Tuning a helical minibinder against a DUF4376 domain-containing protein

A lone phenylalanine is the only aromatic residue at the binding site on this DUF4376 domain-containing protein. It sits on a helix, with aliphatic side chains nearby and several acidic residues around the edges. The binder is a 73-residue helical miniprotein that meets this surface with its first and third helices.

Target sequence: MKYFKNPTGEVYAFEADGSQDDLITDEFVAMTSDEIDRHINPQNYLSDEEKEQLRLAQFKSLTRRQLKLALLENNLLETVEQTINVIEDPIMKTRIQIEYNESERFERTNESVQFMLGILNLSTEQVDDLWQYAMTL

Starting binder: QRERRRRFEYDFLTSLARSLLRKFRHDPRKYRRLQDLLYAFERSRDDDDFYRKMRKLMQVIQELIEELRRRRQ

Modelled complex:
Amino acid sequence: MKYFKNPTGEVYAFEADGSQDDLITDEFVAMTSDEIDRHINPQNYLSDEEKEQLRLAQFKSLTRRQLKLALLENNLLETVEQTINVIEDPIMKTRIQIEYNESERFERTNESVQFMLGILNLSTEQVDDLWQYAMTL
Amino acid sequence: QRERRRRFEYDFLTSLARSLLRKFRHDPRKYRRLQDLLYAFERSRDDDDFYRKMRKLMQVIQELIEELRRRRQ
């Protein structure tokens, strides 16, 4: 396949044997090898953020029991609960209490979980280790 | 996903910071430090500035929560 872009940046692929060359008008610009590779293999050009999210998705979810026991054994349980307890906004507090106390499972990718663990001043590596320990419980 | 995460982080941190401001209202040094960081965070200009100020605010928030926890012992 030969790859071209039109003026609006849309990608078109034509047969390499020339059978479609009369469809390649002057407005098309040939794509570079790098541009072609990015189009064909977008999975090889993930941002650092996208790579991190895929990595985090490999962790198994935790039950509420597993998460709380891991926090307890790392002396973090009281700090998490005090953080929630400090919230005075009743809507925000109730929302966080429901998520913390009523969720059956917690995902490593969950935005609330990642954010709360960040407040505990844990590095990404420390959170990974905590999670891996919790999975054994 | 990025905008939903930023919106949640903003709402949660500002709520938590305001709660801590009230709990430390009689400690002028800590109150002023937290107030200045919250003010700067609320006025972040772009995503990089937002996350830089967020990290500073989170660090102080964690310190103050630990102080409240120690006071209960």
């Amino acid at each position: 396949m030969k790859y071209f872009k039109n003026p609006t940046g849309e990608v078109y692929a034509f047969e390499a044997d020339g059978s479609q060359d009369d469809l390649i008008t002057d407005e098309f610009v040939a794509m570079t090898s790098d541009e072609i590779d990015r189009h064909i293999n977008p999975q090889n050009y993930l941002s650092d953020e996208e790579k991190e999210q895929l990595r985090l998705a490999q962790f198994k979810s935790l039950t509420r029991r597993q998460l709380k026991l891991a926090l307890l054994e790392n002396n973090l349980l009281e700090t998490v609960e005090q953080t929630i307890n400090v919230i005075e906004d009743p809507i925000m507090k109730t929302r966080i209490q429901i998520e913390y106390n009523e969720s059956e499972r917690f995902e490593r990718t969950n935005e609330s979980v990642q954010f709360m663990l960040g407040i505990l001043n844990l590095s990404t590596e420390q959170v990974d280790d905590l999670w891996q320990y919790a999975m054994t419980l | 996903q990025r905008e939903r995460r930023r919106r949640f982080e903003y709402d949660f941190l500002t709520s938590l910071a305001r709660s801590l401001l009230r709990k430390f209202r009689h400690d002028p040094r800590k109150y002023r430090r937290l107030q200045d960081l919250l003010y700067a965070f609320e006025r972040s200009r772009d995503d990089d500035d937002f996350y830089r100020k967020m990290r500073k605010l989170m660090q102080v928030i964690q310190e103050l929560i630990e102080e409240l926890r120690r006071r209960r012992q």

Every structure here is a model, and every verdict on binding comes from a computed assessment of the interface, with nothing measured. Each candidate is made from, and compared with, the best design so far, called the baseline. Mutations are always in the binder.

Candidate 1. I65V, in helix 3, leaves predicted affinity about the same. Isoleucine rests against target Q82 and T83, and valine, one carbon shorter, reaches both too. Binder S19 loses its hydrogen bond to the backbone of target V86, at no evident cost. The extra carbon seems dispensable, and the starting design remains the baseline.

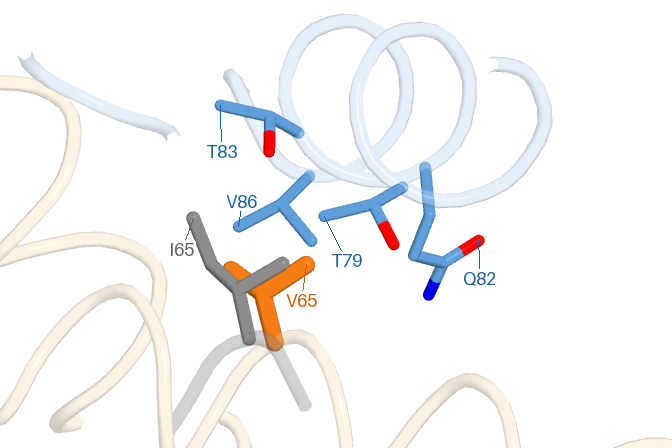
I65V beside target T79, Q82, T83 and V86, with the old side chain in gray, the new one in orange and target residues in blue. Here and below, any dashes link polar atoms that lie close in one sampled model; the text counts only contacts that most of the models share.

Candidate 2. With R5H, early in helix 1, the modelled interaction is essentially unchanged. Arginine forms a salt bridge with target E49 and lies against E111, whereas the shorter, mostly neutral histidine only grazes E111. Salt bridges at the rim of an interface compete with water, which may be why this one can go. The mutation is not kept.

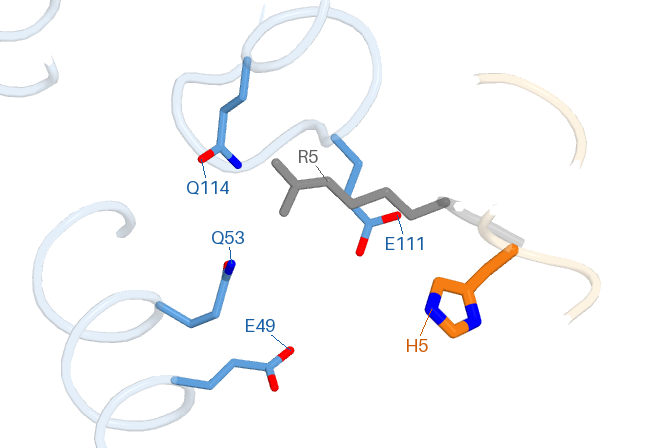
R5H with target E49, Q53, E111 and Q114.

Candidate 3. L20D, in helix 1, is strongly disfavored by the calculation. Leucine makes a hydrophobic contact with target V86, and with aspartate the model cannot place the binder reliably. There are no new contacts to interpret, but a short, charged side chain is plausibly a bad partner for valine and may also unsettle the binder's helix. L20 stays.

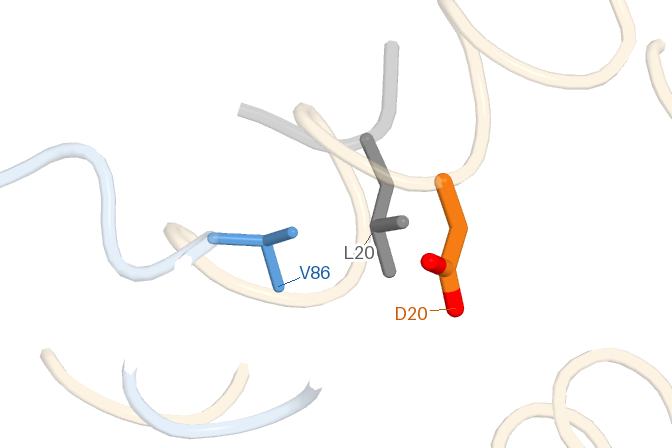
L20D next to target V86.

Candidate 4. Q62H, in helix 3, gives a better predicted binder. Glutamine touches target I119, L120 and N121, where a helix runs out into a loop. Histidine stays against L120 and N121 and adds a hydrogen bond to the I119 backbone, while binder Q73 gains one to target E78. Helix ends expose backbone carbonyls, and a rigid ring that can donate a hydrogen bond probably suits that setting. This becomes the baseline.

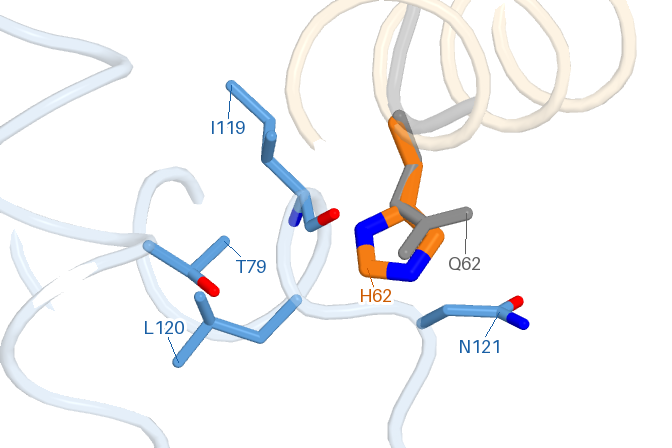
Q62H with target T79, I119, L120 and N121.

Candidate 5. L13N and R22K go into helix 1 together, and predicted affinity is lower. Asparagine still touches target F115, but it offers the aromatic ring a polar amide in place of leucine's hydrocarbon. Lysine retains arginine's salt bridge with target E88 without the accompanying close packing. Binder F12 also loses target I119, and the bond from binder Q73 to target E78 disappears. Either mutation could be responsible, and both are dropped.

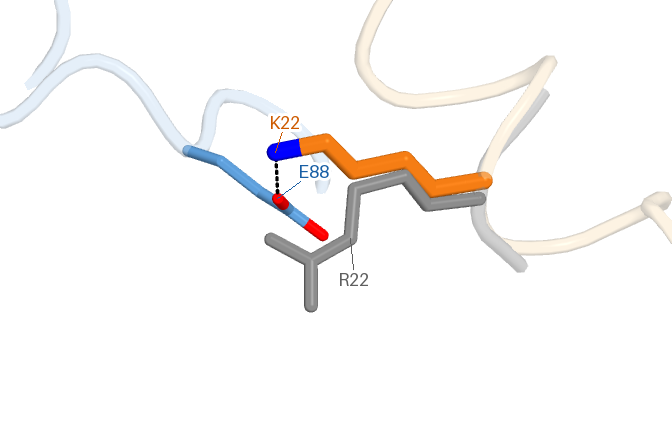
R22K beside target E88.

Candidate 6. Combining L20M in helix 1 with H62S in helix 3 makes the modelled interaction much weaker. Methionine still meets target V86. Serine preserves the hydrogen bond to the target I119 backbone but no longer reaches L120 or N121. A few contacts appear elsewhere, while binder L16, I65 and E66 lose theirs with target V86, Q82 and T79, respectively. Histidine's bulk may matter alongside its hydrogen bond, though the simultaneous change at position 20 leaves that unproven. The baseline holds.

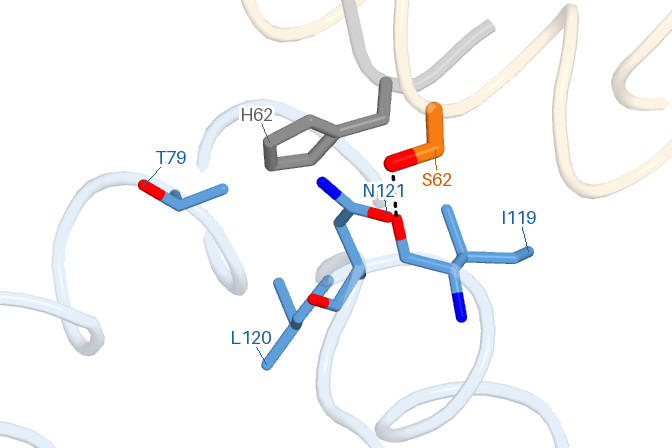
H62S with target T79, I119, L120 and N121.

Candidate 7. The helix 1 pair R2E and L20F is expected to be a far weaker binder. In the baseline, R2 just brushes target E49 and L20 sits against V86, but the mutant has no dependable docked structure. Glutamate could be repelled by E49, or phenylalanine could be too bulky. Neither is adopted. Charged, flexible and aromatic replacements for L20 have now all appeared in much poorer predicted binders, although only aspartate is tested alone.

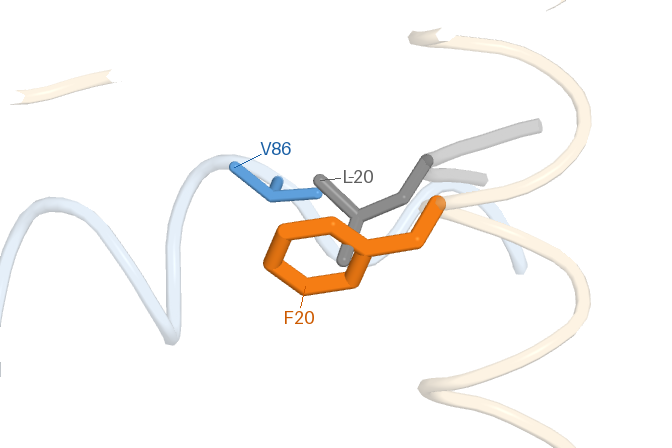
L20F next to target V86.

Candidate 8. E9F and S19G, both in helix 1, make the modelled interaction stronger. Position 9 contacts target F115 before and after, but now presents an aromatic ring in place of a carboxylate. Glycine gives up serine's hydrogen bonds to the backbone of target V86 and E88 and hardly meets either residue. Meanwhile, binder S15 gains a backbone-to-backbone hydrogen bond with target E88, binder R5 reaches target Q53, and binder F8 trades target I96 for E111. Binder F12 loses target I119. Better chemistry against F115 and a closer approach to the E88 loop are both plausible causes, and the pair cannot be separated. Both enter the baseline.

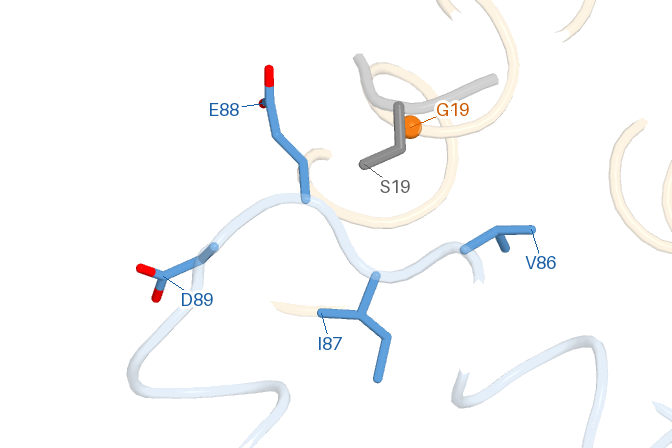
S19G with target V86, I87, E88 and D89.

Candidate 9. Predicted affinity is much lower with I65F in helix 3. The ring retains isoleucine's contacts with target Q82 and T83 and adds V86. However, binder L16 loses target I87 and F115, and binder E66 loses its hydrogen bond to target T79. The larger side chain probably shifts how the helices sit, so a local gain comes with losses across the interface. It is discarded.

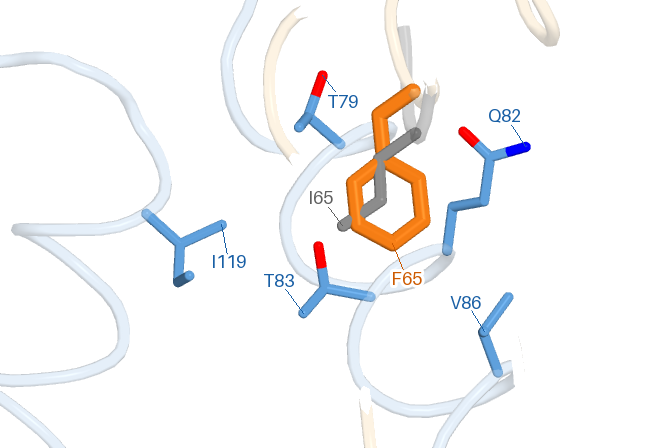
I65F among target T79, Q82, T83, V86 and I119.

Candidate 10. E66L, in helix 3, is neither favored nor disfavored by the calculation. Glutamate hydrogen-bonds to target T79, which leucine can only skim. Binder R69 picks up a hydrogen bond to that same threonine and may be compensating. The baseline retains E66.

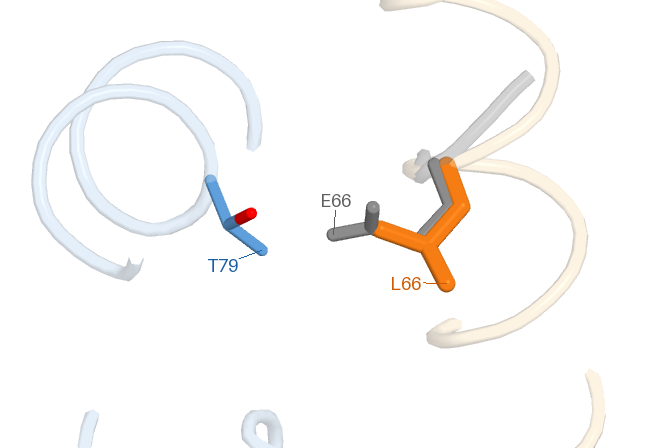
E66L beside target T79.

Candidate 11. I65T yields a poorer predicted binder. Threonine touches target Q82 and T83 just as isoleucine does in this part of helix 3, and the only contact lost is a distant one, between binder R5 and target Q53. Valine is nearly the same size and is tolerated in candidate 1, so the likelier problem is a hydroxyl partly shielded from water with no good partner. I65 stays.

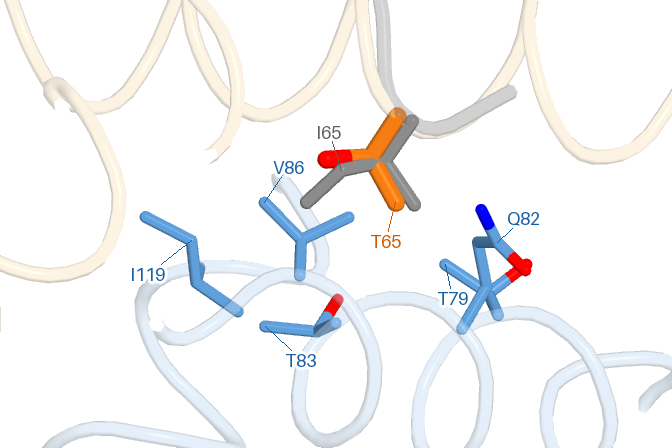
I65T among target T79, Q82, T83, V86 and I119.

Candidate 12. Predicted affinity is higher with M58Q in helix 3. Methionine lies against target G118 and I119, and glutamine retains only G118. The gains are elsewhere: binder F9 reaches target Q114, binder D11 meets target M92, and binder Y51 hydrogen-bonds to target E49. Binder F12 and L68 lose target I87 and Q82, respectively. The local contacts do not explain the result, though a small repositioning of the binder might. Q58 joins the baseline.

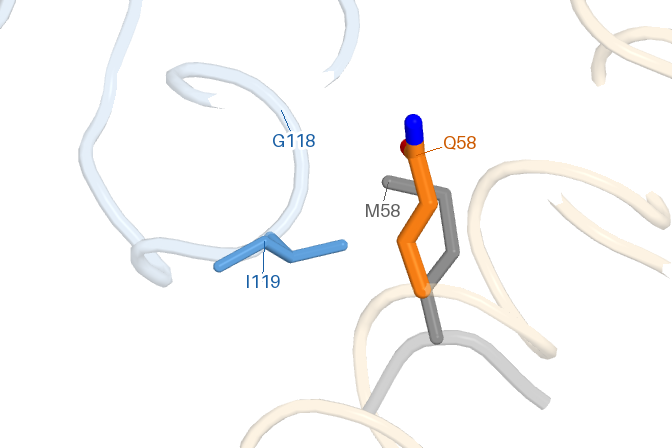
M58Q with target G118 and I119.

Candidate 13. F12L in helix 1, together with D47V in helix 3, makes no real difference to predicted affinity. Leucine covers the same hydrophobic patch as phenylalanine, target M92, I96 and F115, and also reaches I87. Position 47 goes from having no consistent partner to faintly touching target E49. Binder R2 and F9 add contacts with target E50 and E111, respectively. The patch appears to accept a large aliphatic side chain in place of a ring, but the baseline does not change.

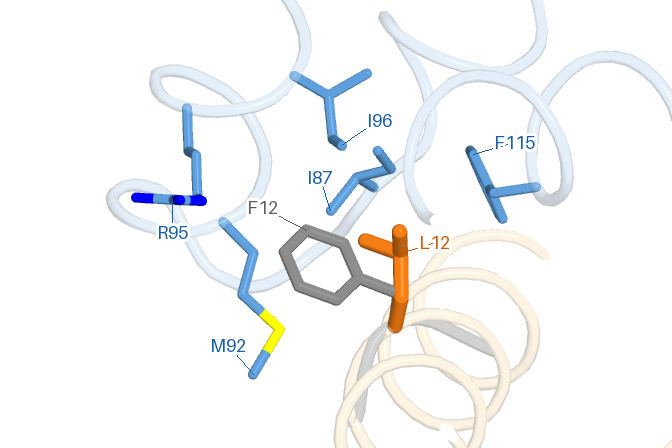
F12L among target I87, M92, R95, I96 and F115.

Candidate 14. Y31A, in helix 2, is an equally good predicted binder. Neither tyrosine nor alanine makes lasting contact with the target, and the only addition is binder R2 touching target E50. That fits a position away from the interface, though it says little about the binder's own stability. Y31 is retained.

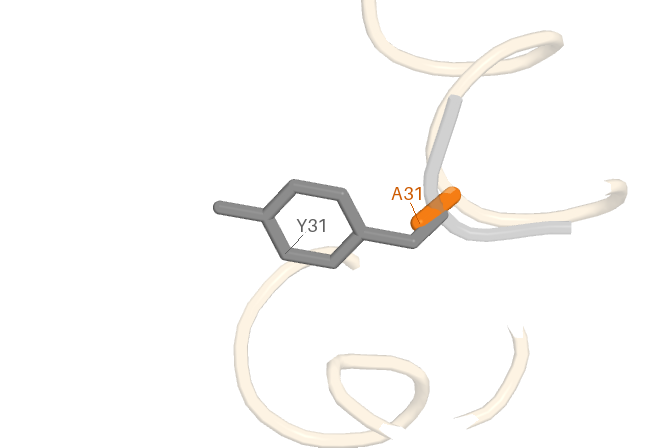
Y31A, with no target residue near enough to be drawn.

Candidate 15. The neighboring helix 1 mutations S15R and L16I are expected to give a much weaker binder. Serine hydrogen-bonds to the backbone of target E88 and D89, and its own backbone also bonds to that of E88. Arginine loses all of this and leans against target M92 instead. Isoleucine retains leucine's contacts with target T83, I87 and F115 but misses V86, and binder I61 loses target I119. A new salt bridge from binder R4 to target E111 does not rescue the design. Losing the grip on the loop is a likely cause, though isoleucine's different branching may contribute. Both mutations are set aside.

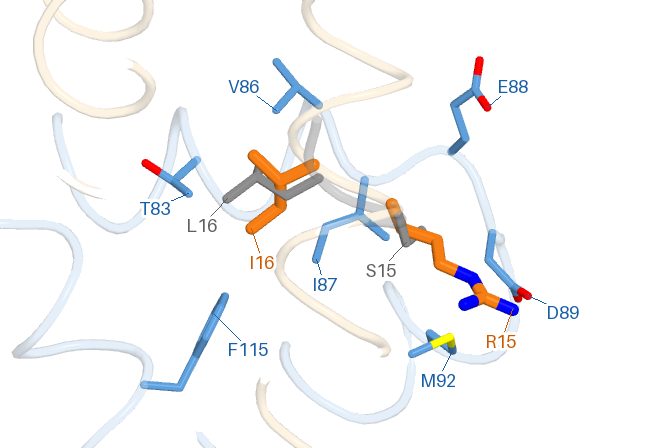
S15R and L16I with target T83, V86, I87, E88, D89, M92 and F115.

Candidate 16. With S15F alone, the modelled interaction gets weaker. The backbone-to-backbone bond with target E88 survives, and the ring settles against target D89 and M92. Phenylalanine has no hydroxyl, however, so serine's side-chain bonds to the loop are gone. Binder Y51 also loses its hydrogen bond to target E49. Taken with the previous candidate, this suggests that the loop prefers a small hydrogen-bonding partner to extra bulk. S15 remains.

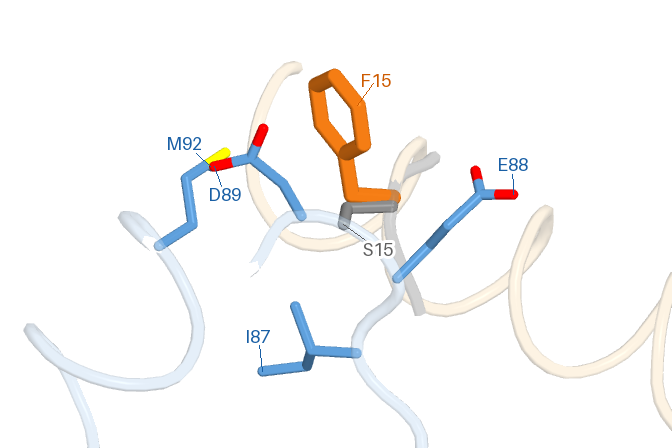
S15F with target I87, E88, D89 and M92.

Candidate 17. I65V returns on the current baseline, and predicted affinity again holds level. Isoleucine now touches target T79, Q82, T83 and V86, while valine reaches only Q82 and T83. The outer contacts seem to add little, provided the side chain is compact and nonpolar. The baseline keeps isoleucine.

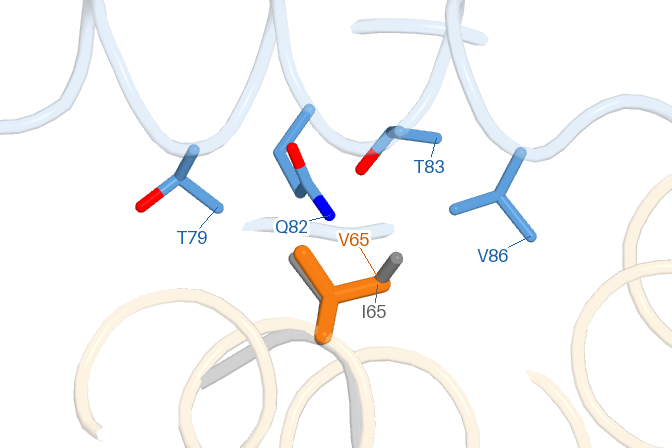
I65V beside target T79, Q82, T83 and V86.

Candidate 18. Pairing F12L in helix 1 with R69N in helix 3 leaves the modelled interaction about as strong as before. Leucine again adds target I87 to the M92, I96 and F115 patch. Asparagine retains only target Q82, giving up arginine's contact with T79 and its salt bridge with E78. Binder L68 regains target Q82, and the bond from binder Y51 to target E49 goes. Unless the two mutations offset each other, this is another dispensable salt bridge at the rim. Neither is carried forward.

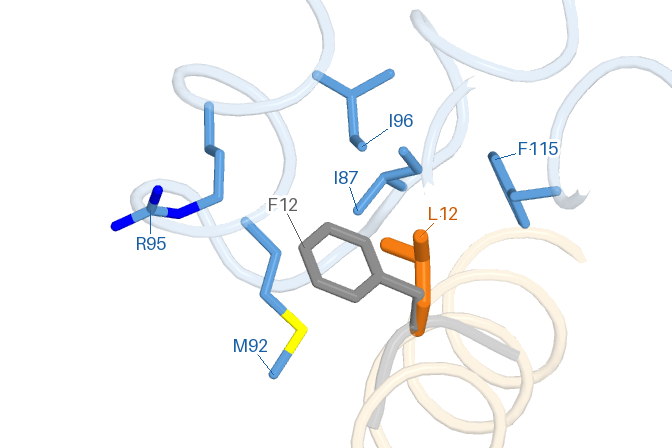
F12L with target I87, M92, R95, I96 and F115.

Candidate 19. R18L, in helix 1, produces a far poorer predicted binder. Both side chains lie against target E88, and binder R22 even gains a salt bridge to it. Farther away, binder F9 trades target Q114 for E111 and binder F12 regains target I87, while binder D11 and I65 lose target M92 and T79, respectively. These shifts do not clearly account for so large a drop. One possibility is that the acidic E88 and D89 loop prefers a positive, water-compatible neighbor at this position. R18 is kept.

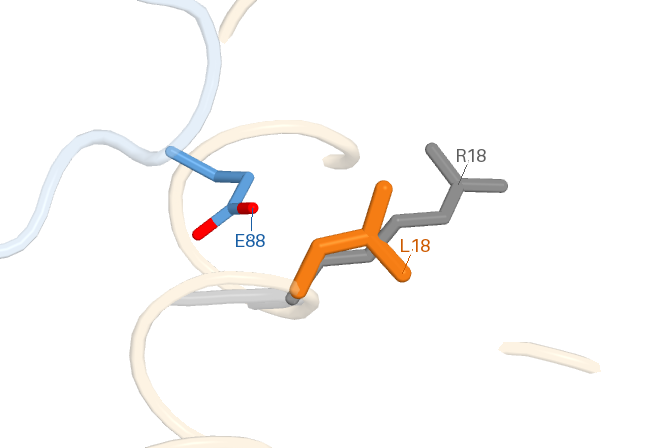
R18L beside target E88.

The best design overall is candidate 12, which carries E9F, S19G, M58Q and Q62H. It is expected to be a much stronger binder than the starting design, and its interface is modelled with confidence.

Final binder: QRERRRRFFYDFLTSLARGLLRKFRHDPRKYRRLQDLLYAFERSRDDDDFYRKMRKLQQVIHELIEELRRRRQ

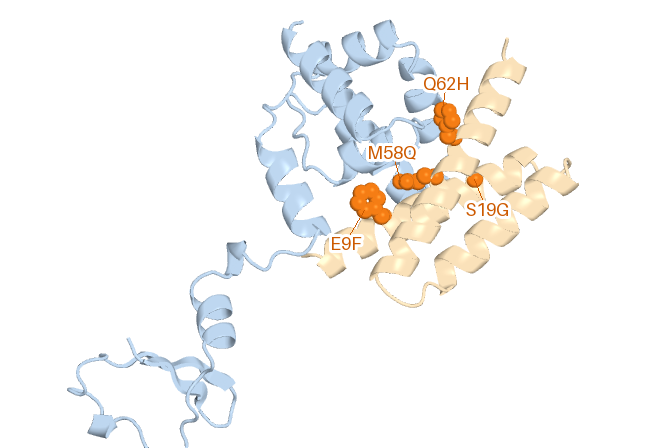
The whole final complex, with the target in pale blue, the binder in pale orange and the side chains that differ from the start as orange spheres.

The predictions favor a nonpolar face on helix 1. Binder F9, F12, L13 and L16 gather around target F115, with F12 extending to target M92 and I96, and L16 to target T83, V86 and I87. Leucine appears acceptable at position 12, and binder L20 is best left in place against target V86. At the target's E88 and D89 loop, the calculation prefers a small hydrogen-bonding serine at binder position 15 and arginine at 18. Glycine at 19 is favored in combination with F9.

On helix 3, the predictions favor histidine at 62 for the backbone of target I119, glutamine over methionine at 58 beside target G118, and isoleucine or valine at 65 against target Q82 and T83. Binder positions 5, 31, 47, 66 and 69 look more forgiving of the changes tried. The things to avoid are a negative charge at 20, a bulky ring or a hydroxyl at 65, a large side chain at 15, and leucine in place of arginine at 18. Replacing L13 with a polar residue or changing L16 also looks risky, though those mutations are only seen in pairs.